Side-chain swaps in a nanobody against the ParE toxin

The target is the ParE toxin of the parDE type II toxin-antitoxin system from Actinomycetota: MTLRPVVFHPGVEDDLASIYEHYEAFDSSLPGRFEARLDDQVERIEMFPESGAVLFEPYRRVLLKRFPYMAVYVVRNDRIDVLAVIGVRRDPESIEAAVSGRGDE

The starting nanobody, numbered sequentially along its chain: QWQLVESGGGLVQAGGSLRLSCTASGFPKPVRKYGWYRQTAGNEREWVAFINSSGETKYADSVKGRFTISRDNAKNTVYLQMNSLKPEDTAVYYCATRRLRRFTLINYWGQGTPVTVSS

Folding the sequences together gives this model.
């Protein structure tokens, strides 16, 4: 089996809820555009699991076009876990803590 | 409302060819990517091929060089050209797509089209 399903960590629901609420305040079409750009990257990592840059071992990230966000993921034996959707300008230690905490679950 | 409808399955002799089609309808947004899967009795569905929104493709090792996935966006249709068929390719073939809906990745499956390859 060479194609692994992508699974969202439960914390991604909270990430996306906050992001969608933020963008809704500016323009009601922005949450849908964000969703589409994220779906593009989910498609990419599903097809090419090792295409994302290494954030720190074993976690990789892909940047969303047009939005200053990244999806952080890890390749497991039987699936790909998307662990977080995070602003790229967040403090590096905060990013590492959030990602590592979800990656251990 | 939504549908993925496979067609083109049937009986064919080993070494022969078949072309499967899958037409998507009733989705609120155009389908961006397609996968083909297959299943034999008593086994889990096996991934066969994948095509993304930009037309990039990937194949399972067992079909590489024999099967070709393609799409026609104007018709909302994905195809699987199956050449040099072997008895072990006998299965029910499913097309599928995955879509992000707000917070959730949702899988959508067709009903399947049976393919039998006789020796």

Every structure and outcome here is computed, so the rankings come from a model's score for the interface and not from measurements.

What happens if the binder's CDR3 loop takes two swaps, Leu100 to Val and Arg102 to Tyr? Leu100 rests against the target's Phe8, Glu35, Leu38 and Asp39. Arg102 lies on the target's Tyr20 and makes backbone hydrogen bonds to Tyr20 and Glu35.

Result: The design ranks lower, and the starting nanobody remains the running best. The model cannot place it reliably on the target, so there are no contacts to explain the loss.

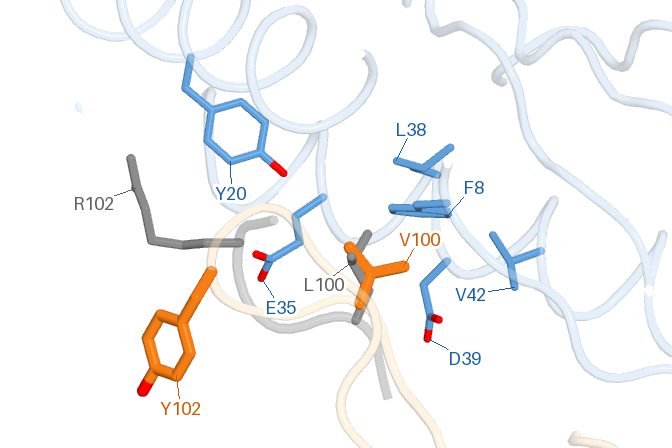
Leu100 to Val and Arg102 to Tyr, with old side chains in gray, new ones in orange, and target Phe8, Tyr20, Glu35, Leu38 and Asp39 in blue. Each close-up shows one of several predicted models, with close polar atoms joined by dashes; the description keeps to bonds found in a majority of the models.

What about Gly55 to Asn in CDR2 together with Asn107 to Tyr in CDR3? Neither original residue has a consistent contact with the target.

Result: This design is far superior by the score and becomes the running best. Asn55 still has no stable partner, while Tyr107 lies against the target's Pro5 and hydrogen bonds to the backbone of Val6. Salt bridges also shift elsewhere. An aromatic ring suits a proline surface, so Tyr107 may be contributing, but the swaps are not tested separately.

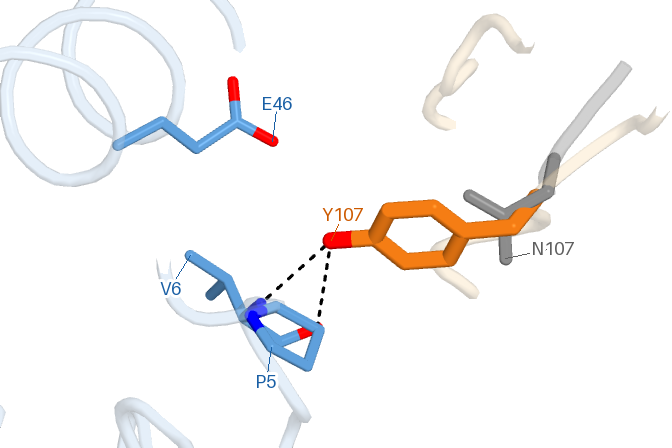
Asn107 to Tyr, with target Pro5, Val6 and Glu46.

How does CDR3 respond to Arg101 to Leu plus Thr104 to Gly? Arg101 only grazes the target's Glu35, and Thr104 makes no lasting contact.

Result: The pair is predicted to improve binding and is carried forward. Leu101 has no regular partner, Gly104 brushes the target's Phe8, and the binder's Asp61 gains a hydrogen bond to the target's Met1 backbone. The local contacts explain little, though glycine may let the loop bend more comfortably.

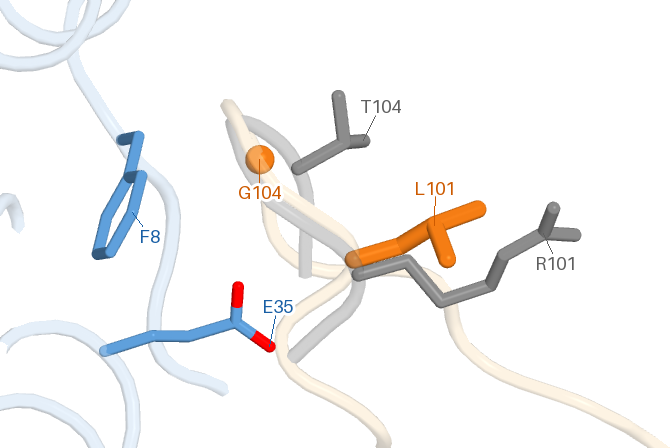
Arg101 to Leu and Thr104 to Gly, with target Phe8 and Glu35.

What if two hydrophobic side chains shrink, Phe50 to Val in CDR2 and Leu100 to Val? Phe50 covers the target's Leu3 and Met47, and Leu100 sits among its Phe8, Glu35, Leu38 and Asp39.

Result: The design ranks far below the running best. Val50 keeps Met47 but loses Leu3, while Val100 trades Glu35 for the target's Val42. The shorter side chains probably fill these surfaces less well, although the cost cannot be divided between them.

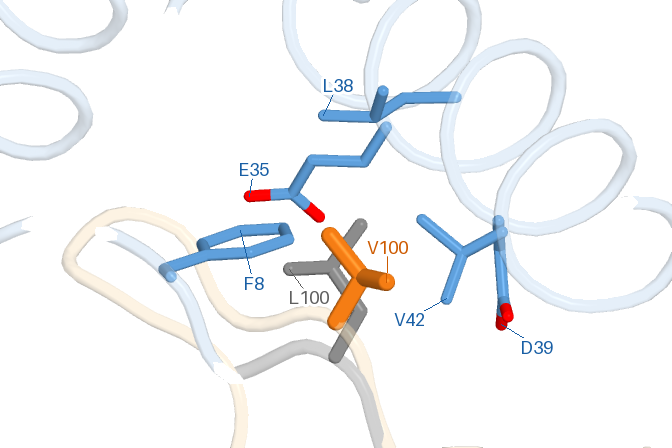
Leu100 to Val, with target Phe8, Glu35, Leu38, Asp39 and Val42.

What comes of pairing Tyr59 to Phe in CDR2 with Arg98 to Asp in CDR3? Tyr59 only skims the target's Met1. Arg98 forms salt bridges with the target's Asp39 and Glu46 and leans on Val42 and Glu46.

Result: These swaps are predicted to impair binding severely, and no dependable complex emerges. A likely reason is that aspartate brings negative charge to an acidic helix face, though a contribution from Phe59 cannot be excluded.

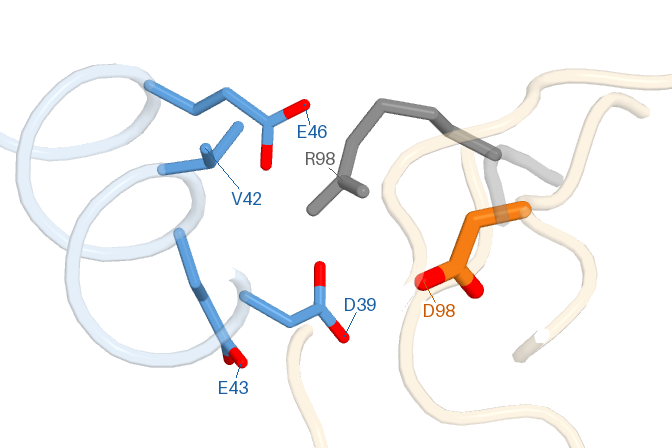
Arg98 to Asp, laid onto the earlier design's pose, with target Asp39, Val42, Glu43 and Glu46.

What does Phe103 to Ile do? This CDR3 ring lies along a target helix, against Glu13, Leu16, Ala17 and Tyr20.

Result: The swap is predicted to be tolerated, ranking about level with the running best, which keeps Phe103. Ile103 retains just a light touch on Glu13. The ring's broad contact apparently matters less than its extent suggests.

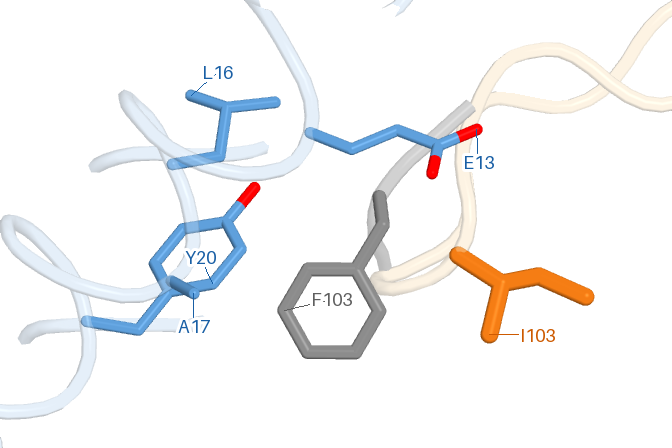
Phe103 to Ile, with target Glu13, Leu16, Ala17 and Tyr20.

How does Arg102 to Leu fare? In the running best, Arg102 rests on the target's Tyr20 and makes a backbone hydrogen bond to it.

Result: It is inferior by the score. Leu102 loses Tyr20 and makes a backbone hydrogen bond to the target's Glu35 instead. The contacts alone do not settle the cause, but a greasy side chain may be a poor match for this partly polar spot.

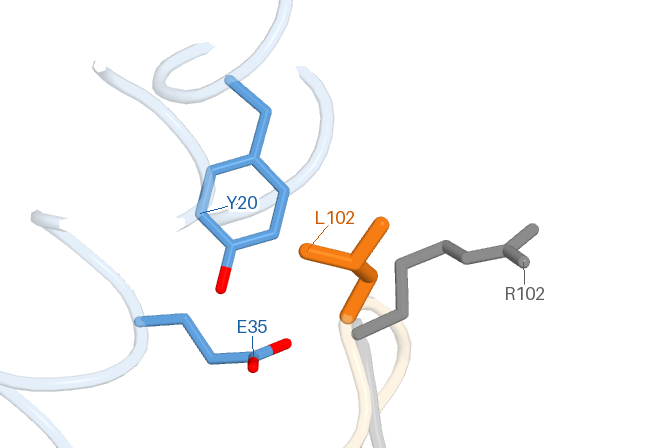
Arg102 to Leu, with target Tyr20 and Glu35.

What about Gly104 to Ile, at a position that only just reaches the target's Phe8?

Result: The design ranks lower. Ile104 touches Phe8 as lightly as glycine does, so the contacts offer no explanation. A beta-branched residue may restrict a loop shape that glycine allows.

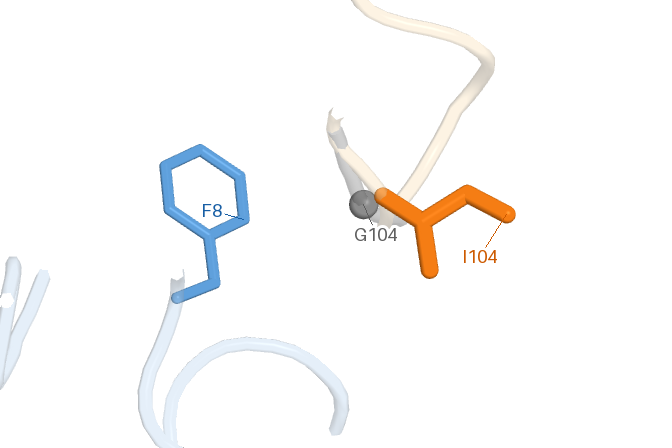
Gly104 to Ile, with target Phe8.

What if CDR3 takes two aromatics, Arg102 to Trp and Gly104 to Tyr? The old residues engage the target's Tyr20 and, faintly, Phe8, respectively.

Result: The combination is predicted to impair binding. Trp102 spreads over the target's Tyr20, Pro31, Gly32 and Glu35, and Tyr104 meets its Glu13 with a hydrogen bond. However, the binder's Leu105 loses the target's Val42. The added bulk may shift the loop, making new contacts at the expense of its fit.

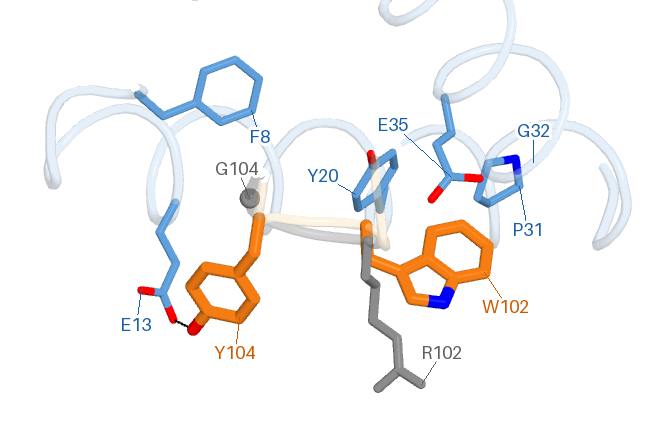
Arg102 to Trp and Gly104 to Tyr, with target Phe8, Glu13, Tyr20, Pro31, Gly32 and Glu35.

What follows from Lys33 to Thr in CDR1? The lysine forms salt bridges with the target's Asp39 and Glu43.

Result: The swap is predicted to be advantageous and joins the running best. Thr33 sits against Glu43, while the binder's Lys29 and Arg32 gain salt bridges to the target's Glu35 and Asp39, respectively. A compact residue here may give its charged neighbours better access to the acidic helix.

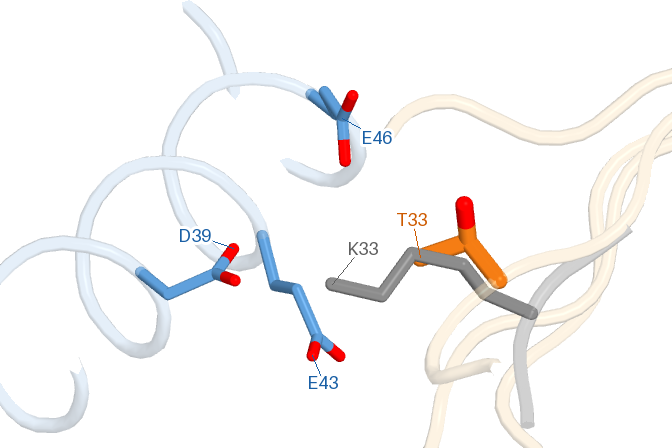
Lys33 to Thr, with target Asp39, Glu43 and Glu46.

How does CDR2 take Ser53 to Glu? The serine hydrogen bonds to the target's Glu43 through both backbone and side chain.

Result: This design ranks far lower. Those bonds disappear, and Glu53 puts its negative charge close to Glu43. Repulsion probably adds to the loss, and a new hydrogen bond from the binder's Asn52 to Glu43 does not make up for it.

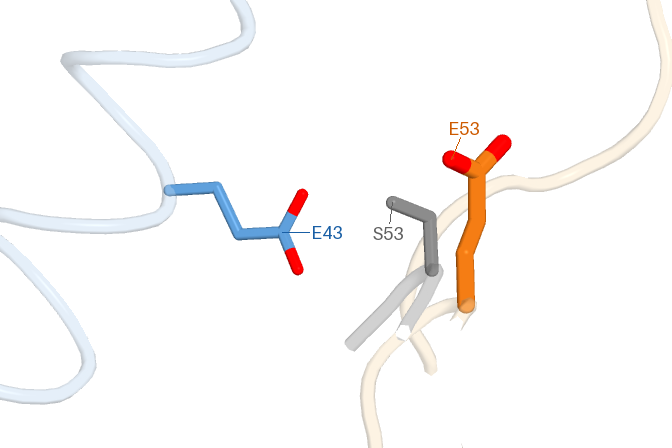
Ser53 to Glu, with target Glu43.

What does Arg98 to Ile do on its own? The arginine pairs with the target's Asp39 and Glu46 while lying across Val42.

Result: The swap is predicted to be very damaging, and the model finds no trustworthy placement for the binder. Since isoleucine adds no negative charge, this suggests that arginine's own reach and positive charge matter.

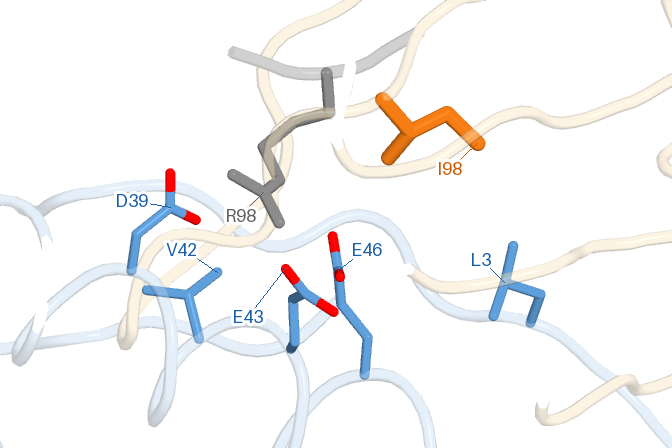
Arg98 to Ile, laid onto the earlier design's pose, with target Leu3, Asp39, Val42, Glu43 and Glu46.

What about Leu105 to Trp in CDR3? The leucine nestles between Val6 and Phe8 on a target strand and Val42 on a target helix.

Result: The design is far inferior by the score. Its position on the target is too uncertain to read contacts from, but tryptophan is plausibly too large for this hydrophobic space.

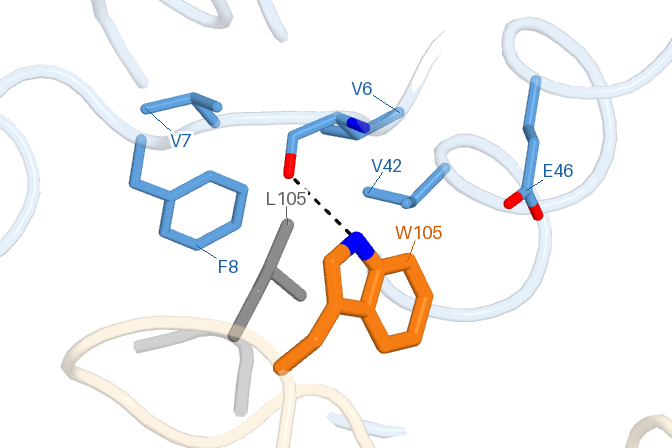
Leu105 to Trp, with target Val6, Val7, Phe8, Val42 and Glu46.

What happens with Arg102 to Ser, which replaces the side chain lying on the target's Tyr20?

Result: The ranking is essentially unchanged, and Arg102 stays in the running best. Ser102 gives up Tyr20 and only brushes the target's Glu13 and Leu16. The Tyr20 contact therefore looks dispensable, and the contrast with leucine hints that polarity matters more than size here.

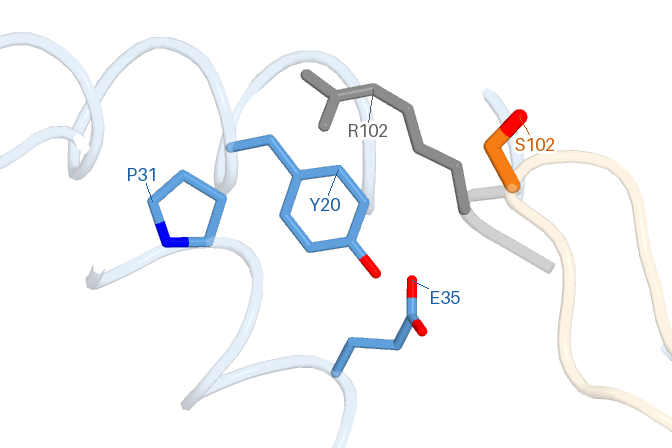
Arg102 to Ser, with target Tyr20, Pro31 and Glu35.

How do Asn52 to Val and Phe103 to Tyr fare together? Asn52 in CDR2 touches the target's Met47, and Phe103 covers its Glu13, Leu16, Ala17 and Tyr20.

Result: The pair ranks about even with the running best and is not carried forward. Val52 keeps Met47 and adds the target's Glu43, while Tyr103 covers the same helix residues as before. Both swaps roughly preserve size, which may explain the tolerance.

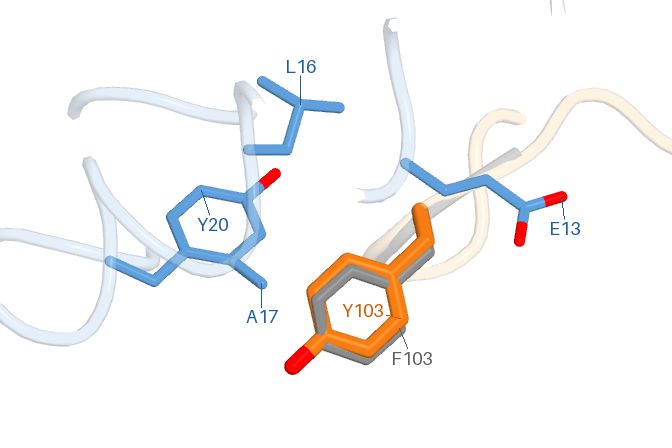
Phe103 to Tyr, with target Glu13, Leu16, Ala17 and Tyr20.

What does Leu105 to Phe do where leucine meets the target's Val6, Phe8 and Val42?

Result: It is predicted to impair binding sharply. Phe105 reaches the same residues, but the binder's Arg98 loses Val42 and its Tyr107 loses the target's Pro5. As with tryptophan, the ring is probably too bulky, and here it seems to push its neighbours off their partners.

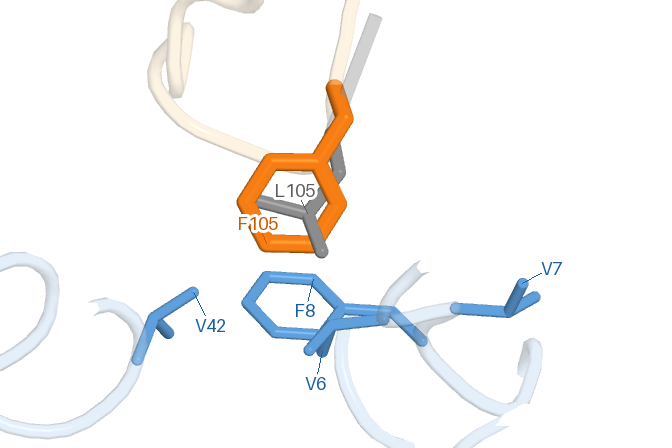
Leu105 to Phe, with target Val6, Val7, Phe8 and Val42.

What about Ser53 to Gly, where serine's hydroxyl and backbone both bond to the target's Glu43?

Result: The design falls far below the running best. Gly53 keeps only the backbone bond, and the binder's Lys58 loses its hydrogen bond to the target's Glu46 backbone. Together with the glutamate swap, this points to the hydroxyl as important, though glycine's flexibility may also play a part.

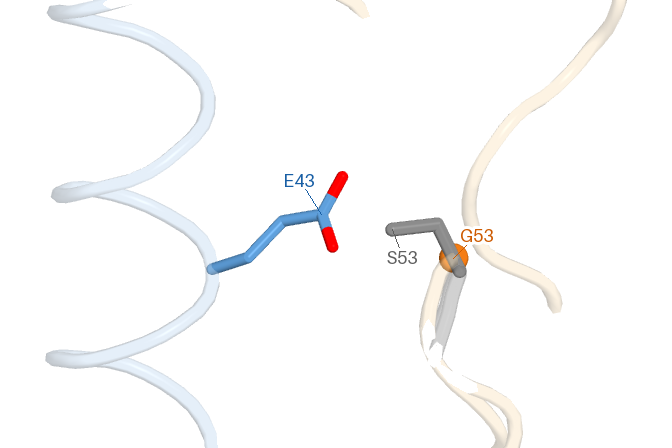
Ser53 to Gly, with target Glu43.

How does Asn52 to Lys turn out, at a position that rests against the target's Met47?

Result: The swap is predicted to be highly damaging, leaving no reliable binding arrangement to inspect. Compact asparagine and valine both fit, so lysine may be too long, or its charge may sit poorly near the target's Met47 and Arg44.

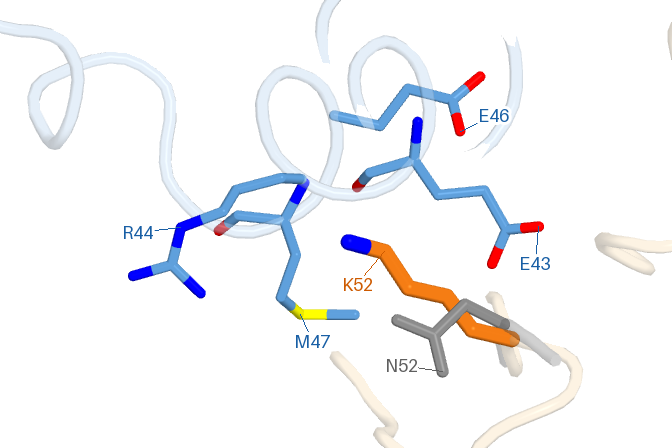
Asn52 to Lys, laid onto the earlier design's pose, with target Glu43, Arg44, Glu46 and Met47.

The best design overall carries Lys33 to Thr, Gly55 to Asn, Arg101 to Leu, Thr104 to Gly and Asn107 to Tyr. It ranks far above the starting nanobody, and its interface is predicted with confidence.

Its sequence: QWQLVESGGGLVQAGGSLRLSCTASGFPKPVRTYGWYRQTAGNEREWVAFINSSNETKYADSVKGRFTISRDNAKNTVYLQMNSLKPEDTAVYYCATRRLLRFGLIYYWGQGTPVTVSS

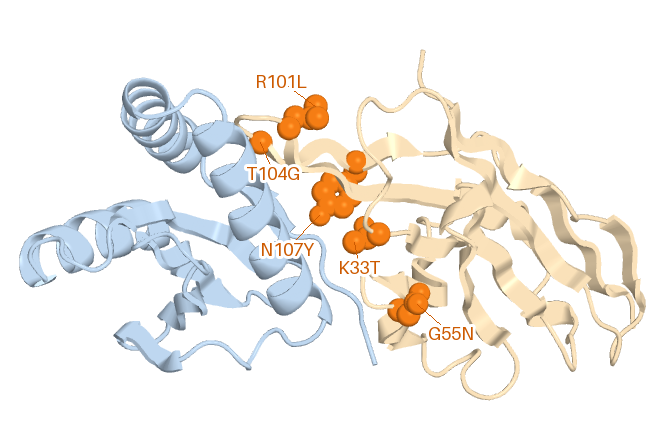
The whole final complex, with the target in pale blue, the binder in pale orange and the side chains that differ from the start as orange spheres.

The predictions favor a binder that meets ParE's acidic helix, from Glu35 to Glu46, with well-placed positive charges and hydrogen bond donors. The binder's Arg98 and Ser53 have the clearest support, and a compact Thr33 is preferred to lysine, with Lys29 and Arg32 supplying salt bridges nearby.

For the hydrophobic surface beside that helix, they favor a close fit. Binder position 105 wants leucine against the target's Val6, Phe8 and Val42. The binder's Phe50, Leu100 and Tyr107 also look worth keeping, although their evidence comes from paired swaps. Glycine is preferred at binder position 104, while 103 accepts phenylalanine, isoleucine or tyrosine, and 102 accepts polar arginine or serine.

On the binder, the predictions argue against acidic residues at 53 or 98, aromatic rings at 105, lysine at 52, leucine at 102 and bulk at 104. Added positive charge or a wider contact surface is not enough by itself: the highest-ranked designs match each side chain's size and chemistry to the patch it faces.